# Mutating a minibinder against a Polyporaceae terpenoid synthase

Target sequence: MPSDLHSTQYPEDEYLFEIDDNPDPSVDSGLPWSFTERAQRAQAAKWDRLYKLFHPRPVIKKEETGPRCLVNGPLLAYGWAFSKRDLLKYAEFHNIKMPLQEYLSEKLGKSYVKYGALSETDAQDKELLYYLDKCASLAVRKHLEHEARVKLTYVVPFSKIHDALFALYTNIEARERIDEIQATVGLEDARDFIDLAIYEAGVQSELLWWYDRAGLRGVGLNYPC

Starting binder: MSLFEFKLEILHDFILYKIKKYFYKKKKENPKKEKELKEKQSKAIYIAAFIYRLIVYFYNKNN

This is the structural model for those sequences.
Amino acid sequence: MPSDLHSTQYPEDEYLFEIDDNPDPSVDSGLPWSFTERAQRAQAAKWDRLYKLFHPRPVIKKEETGPRCLVNGPLLAYGWAFSKRDLLKYAEFHNIKMPLQEYLSEKLGKSYVKYGALSETDAQDKELLYYLDKCASLAVRKHLEHEARVKLTYVVPFSKIHDALFALYTNIEARERIDEIQATVGLEDARDFIDLAIYEAGVQSELLWWYDRAGLRGVGLNYPC
Amino acid sequence: MSLFEFKLEILHDFILYKIKKYFYKKKKENPKKEKELKEKQSKAIYIAAFIYRLIVYFYNKNN
């Protein structure tokens, strides 16, 4: 356990959760609270240190698998990570249609929703952008599942630039999931089909073990936000 | 395309947000318990992530 992360070695960590009692009224953060600027800088610095510690890996230890990881952590997933740009590149190359148009139109109060060419007003609409990101993630995942004939799990990876991880299995159920895949399409074939679909779209992503952004408790860390 | 999966991912995001918001308020109300509350928040987030993975695992197995 990296006990040095809980010491006074990083004095800015004292301010990680400092709240701005007098926020600039001209700025709308979209949150029910605002952190001070020094809190925001301290959070960024801590994230940079954490990204170096909890980088993705090609392999994990036997002790990092199985149901016992619920208690001992961390949570990890074996898959391909995508940034927002990666998702759009993939969807454009493979001509993936925007899914769930009826639901999105009802939810957002718009007659029709598309990936690109947003108006200036729409590009500032955080709720619209959130749903667009979720739809792109879902659409890309479903296309990959179809190409590889395998189910994938959506995870938010611990990554500075990636927003989605599409995983073959996680460290909890890896043994069972590997057996299932080997009994159907085959693990090597599923990997090859996905790697090819990603490569064709001009996306740079490889199959790695990623930390789950929510699952870092087992390594003694809490996110500031 | 599965509306269930879409809604589940959004629900998961919302649950994590609510957990973070709740514990932020509690830490502000009682700064002396910050270390205890950070641990409780971490456990809550971890459990939520596990439940999400479990739901997805069984959904994929049955569909």

All structures and binding effects here are computed rather than measured, so they may be mistaken.

## E5D, Y24M and R53Q

What happens when the binder takes E5D, Y24M and R53Q?

The mutant is predicted to be severely damaged in binding, and it has no reliable pose. In the parent sequence, E5 on the first helix forms salt bridges with target R141 and K142, while Y24 rests on target I19 and W33. R53, on the second helix, pairs with target D212 and hydrogen-bonds to T170, N171 and the L76 backbone. With three sites altered, the cause is unresolved.

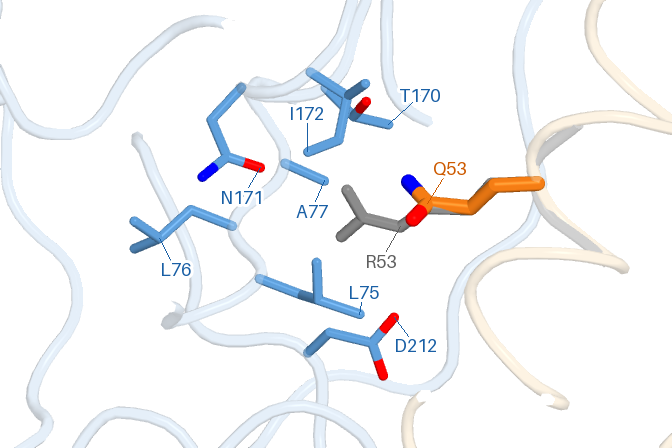
Binder R53Q overlaid on the parent pose near target T170, N171 and D212, with the old side chain gray, the new one orange and target residues blue. The close-ups each come from a single predicted structure, whose polar contacts are dashed; only those that persist from model to model count as bonds in the text.

## Y52F and R53I

How do Y52F and R53I fare together?

They are predicted to impair binding greatly, and no dependable pose emerges. Phenylalanine lacks the hydroxyl with which binder Y52 can bond to the backbone of target strand residue Y154. Isoleucine offers nothing to the polar partners of R53, so either loss could matter.

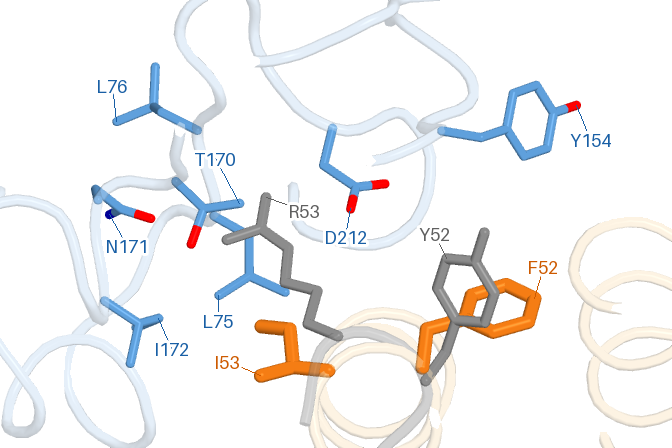
Binder Y52F and R53I overlaid on the parent pose near target Y154, T170 and D212.

## F6M and K61R

What follows from F6M and K61R?

The modelled interaction gets weaker. Binder F6 sits among target L100, Y103, Y131, K134, C135 and L138, whereas M6 meets only Y130 in a changed pose. At the other end, R61 pairs with target E173 where K61 paired with E180. Flexible methionine may fill the largely hydrophobic pocket less well than a flat ring.

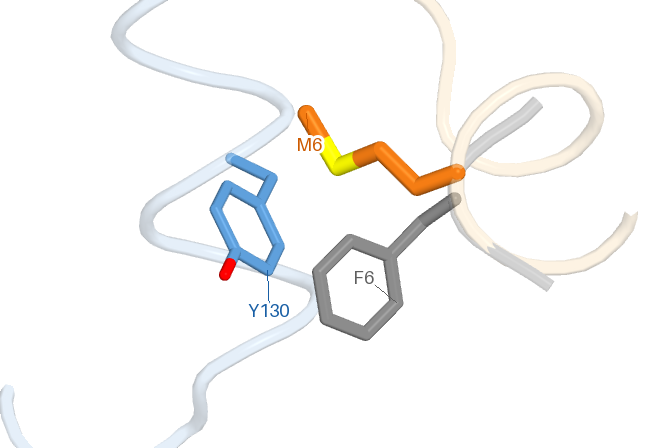
Binder F6M beside target Y130, with the parent overlaid on the mutant pose.

## E5V, R53D and Y57F

Where do E5V, R53D and Y57F leave the binder?

This set is predicted to be highly deleterious, with no trustworthy placement. Valine cannot keep the salt bridges of E5, and phenylalanine cannot make the hydrogen bond from binder Y57 to target E180. D53 would also bring a negative charge toward target D212, which may add repulsion.

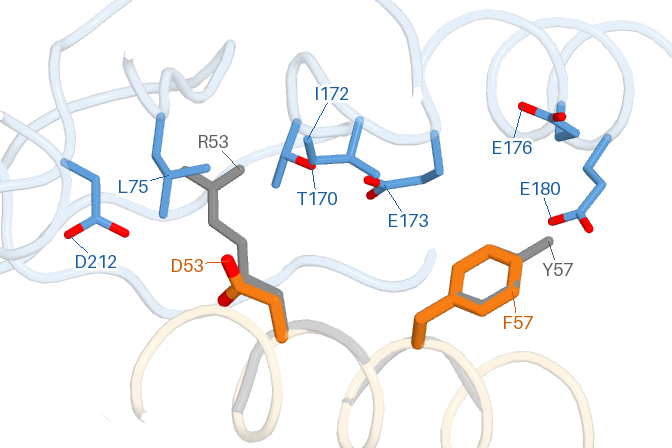
Binder R53D and Y57F overlaid on the parent pose near target E173, E180 and D212.

## K20Q and R53Q

What is the effect of K20Q with R53Q?

The modelled interaction gets much stronger, and this mutant becomes the parent sequence. Position 20 moves from target C225 to Y223. Q53 gives up most of arginine's network but hydrogen-bonds to target D212, while binder Y46 gains a bond to the target L70 backbone.

Smaller, neutral side chains may let the helices settle better, though neither mutation can be credited alone. R53Q also appeared in the first mutant, so its effect evidently depends on the accompanying mutations.

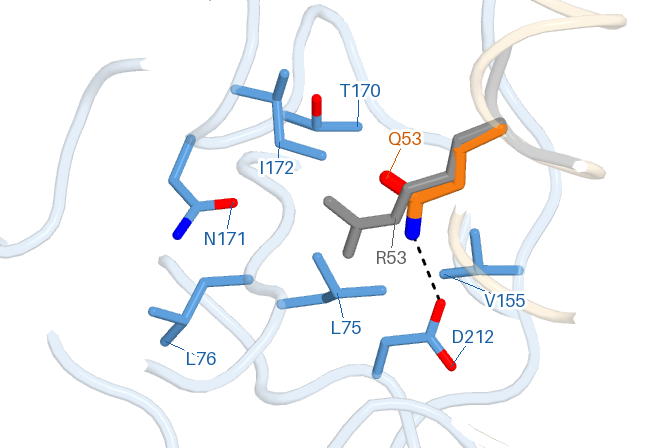
Binder R53Q among target L75, V155, T170 and D212.

## S2A, K27I and Y46F

How does the binder respond to S2A, K27I and Y46F?

The trio is predicted to be beneficial, and all three are carried forward. A2, near the binder's N-terminus, lies against target L138, which serine only grazed. I27 reaches target F17, where lysine had no lasting contact. F46 loses tyrosine's bonds to the target backbone at C69, L70 and G73, yet stays nestled against L70, G73, L75, G215 and R217. Added nonpolar contact may explain the gain, and the hydroxyl appears dispensable.

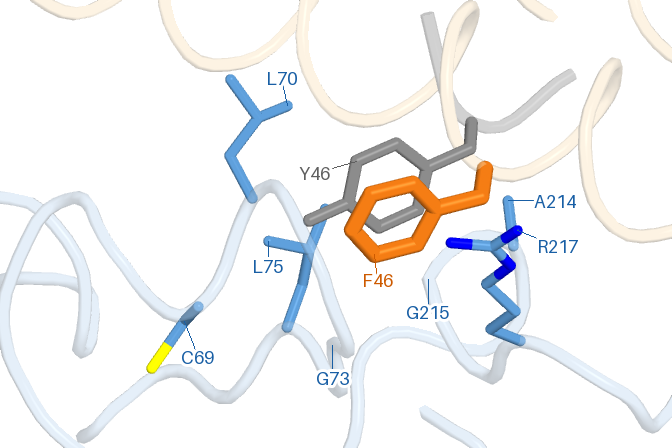
Binder Y46F among target L70, G73, L75, G215 and R217.

## F6D and Y24W

What comes of combining F6D and Y24W?

Binding is predicted to suffer badly, and the binder adopts another pose. D6 hydrogen-bonds to target Y130 instead of filling the F6 pocket, which in this parent includes L104. W24 only brushes target F17 and E18, whereas Y24 lay against F17 and W33. The cost of burying a charge in that pocket is a plausible cause.

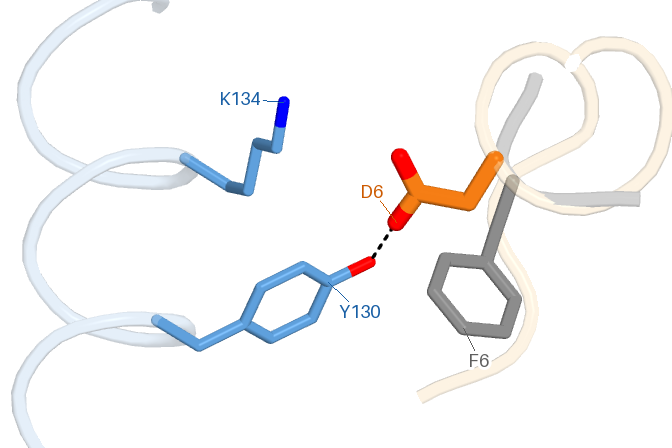
Binder F6D near target Y130 and K134, with the parent overlaid on the mutant pose.

## L3I, I10W and Y17M

What do L3I, I10W and Y17M do along the first helix?

They are predicted to impair binding. I3 still meets target L100 and Y103, and W10 still meets Y130 and Y131, so the extra bulk finds no new partners. M17 loses tyrosine's contact with target C225, and binder F6 slips off target L104. Those two losses may account for the decline.

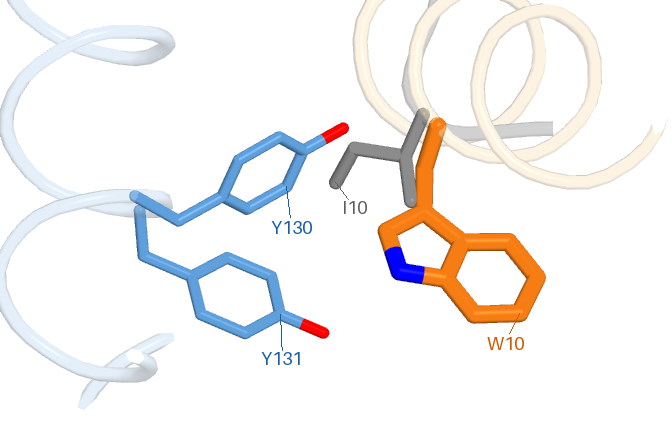
Binder I10W beside target Y130 and Y131.

## E5R and F46S

How does the pairing of E5R and F46S turn out?

The modelled interaction becomes far weaker, in a different pose. R5 reverses the charge that suited target R141 and K142 and ends up skimming Y130 and V156. S46 holds no stable contact where the ring sat between the target's L70 and G215 regions. Repulsion and lost packing may both contribute.

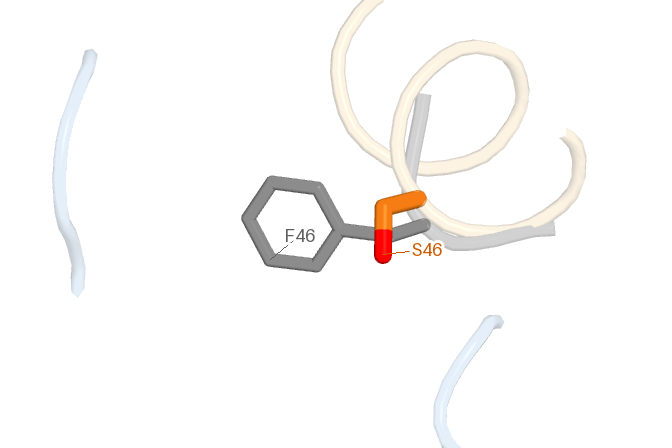
Binder F46S, with the parent overlaid on the mutant pose.

## E9R, Q20K and Q53D

What if the binder carries E9R, Q20K and Q53D?

These mutations are predicted to be very damaging, leaving the pose uncertain. Binder E9 forms a salt bridge with target R141, and Q53 touches target V155 and bonds to D212, so R9 and D53 would each face a like charge. Q20K also restores lysine where glutamine lay against target N222 and Y223.

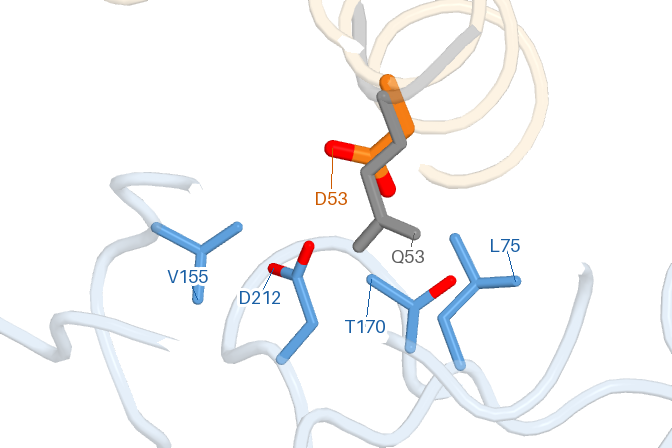
Binder Q53D overlaid on the parent pose near target V155, T170 and D212.

## E5D and F46G

What is the result of E5D alongside F46G?

A large loss of binding is predicted, and the pose shifts. The shorter D5 engages target Y130 and K134 in place of R141 and K142, while G46 has no side chain to pack. Binder Y57 picks up target I172, but A2, F6 and K7 lose target L138, L104 and Y103, respectively. Glycine may additionally loosen the helix.

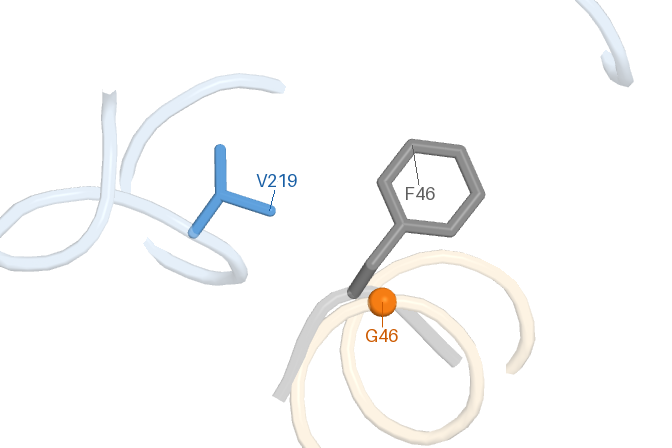
Binder F46G near target V219, with the parent overlaid on the mutant pose.

## L16I and Q53M

How do L16I and Q53M affect the complex?

The pair is predicted to be strongly deleterious, and the binder cannot be placed with confidence. L16 lies against target A214 and Y223, where isoleucine's branch near the backbone might fit poorly. Methionine resembles glutamine in size but cannot donate its hydrogen bond to target D212.

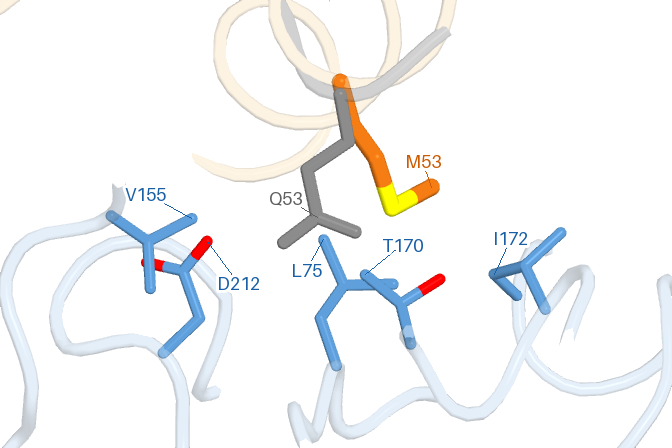
Binder Q53M overlaid on the parent pose near target L75, V155 and D212.

## E5M, K7E and A49V

What happens with E5M, K7E and A49V?

Predicted binding falls sharply, with no convincing pose. M5 removes the charge facing target R141 and K142, and E7 replaces a lysine that lies along target Y103. Binder A49 sits against target loop residue A214, where even valine might be crowded.

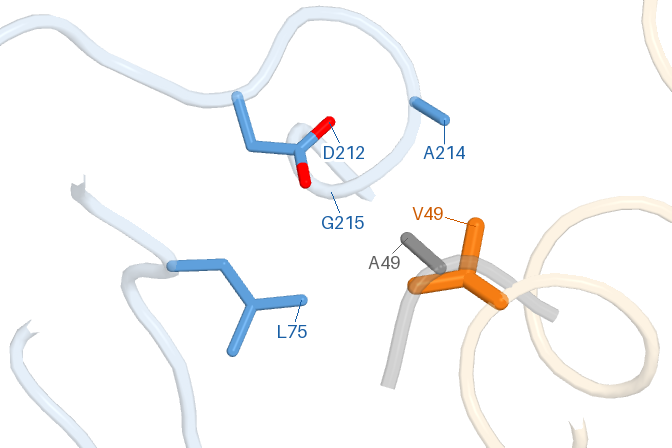
Binder A49V near target L75, D212, A214 and G215.

## F6L, A49D and Y52F

What becomes of a mutant with F6L, A49D and Y52F?

It is predicted to bind far more weakly and lacks a credible pose. Leucine keeps position 6 hydrophobic but offers its pocket less surface. D49 would put a charge against target A214, near acidic D212, and F52 forfeits the bond to the target Y154 backbone. Any of these could be responsible.

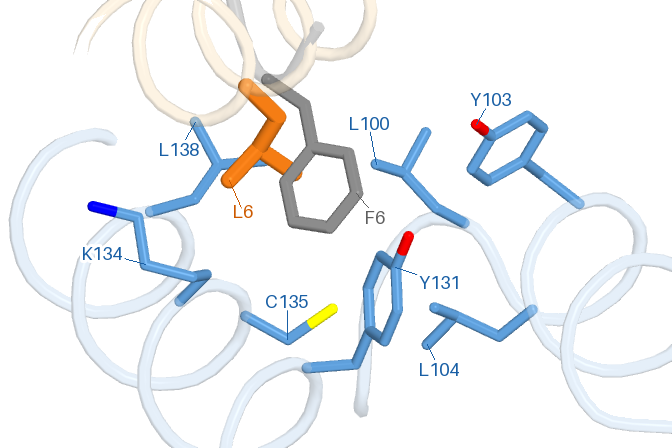
Binder F6L overlaid on the parent pose among target L100, Y103, Y131 and L138.

## Q20Y and K43Q

How do Q20Y and K43Q compare with the parent sequence?

They are predicted to be neutral, and the parent is retained. Y20 keeps target Y223 and trades N222 for P224, while position 43 only grazes target R217 with either side chain. Both sites appear to allow some variation.

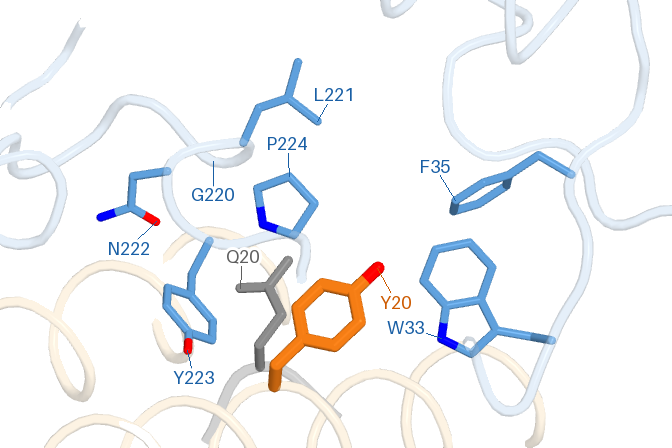
Binder Q20Y near target N222, Y223 and P224.

## L3W and Q53N

What do L3W and Q53N bring?

Together they are predicted to impair binding severely. W3 still contacts target L100 and Y103, but binder F6 loses L104 and K7 loses Y103, suggesting that the large ring displaces its neighbors. N53, one carbon shorter than glutamine, loses the hydrogen bond and has only glancing contact with target L75 and D212.

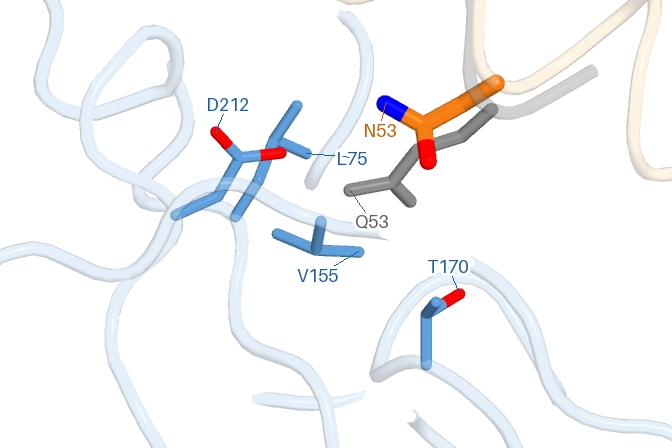
Binder Q53N near target L75, V155 and D212.

## L3V and A49Y

What is the outcome for L3V with A49Y?

The modelled interaction gets much weaker, and no pose is well supported. Valine has less reach toward target L100 and Y103 than leucine. Tyrosine is probably too large for the space beside target A214, consistent with the decline of every mutant that enlarges binder A49.

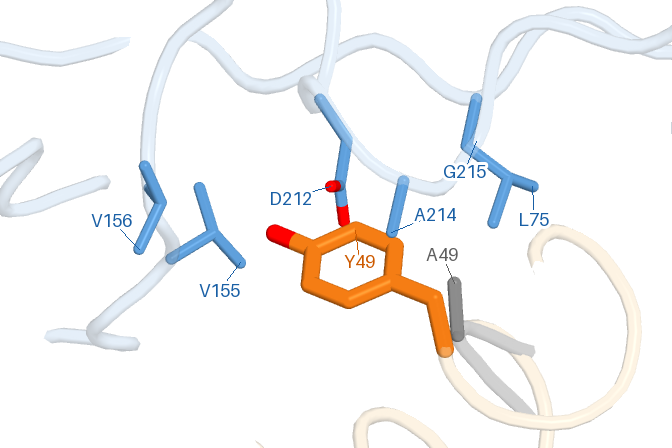
Binder A49Y overlaid on the parent pose near target V155, D212, A214 and G215.

## The resulting design

Which sequence comes out best?

It carries S2A, K20Q, K27I, Y46F and R53Q. It has a confidently modelled interface and is predicted to bind far better than the starting binder.

Final binder: MALFEFKLEILHDFILYKIQKYFYKKIKENPKKEKELKEKQSKAIFIAAFIYQLIVYFYNKNN

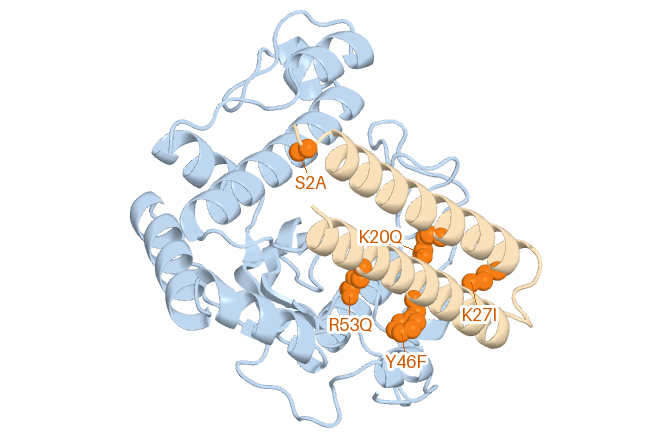
The final complex, with the target pale blue, the binder pale orange and side chains that differ from the start as orange spheres.

## What the target wants

Which features do the predictions favor?

On the binder's first helix, they favor phenylalanine at 6 in the pocket around target L100, Y103, Y131 and L138, flanked by medium-sized hydrophobic residues at 3 and 10. Glutamates at 5 and 9 complement target R141 and K142. Glutamine or tyrosine at 20 suits target Y223, and nonpolar residues at 2 and 27 can reach L138 and F17.

On the second helix, they favor an aromatic ring at 46 against target L70 and L75, and alanine at 49 against A214. Tyrosine at 52 bonds to the target Y154 backbone, and glutamine at 53 has the length and polarity to reach D212.

The predictions disfavor shortening or neutralizing E5, reversing either glutamate's charge, removing the rings at 6 or 46, enlarging 49, and making 53 shorter, acidic or nonpolar. Every mutant combines mutations, so these preferences are inferred from recurring patterns and modelled contacts.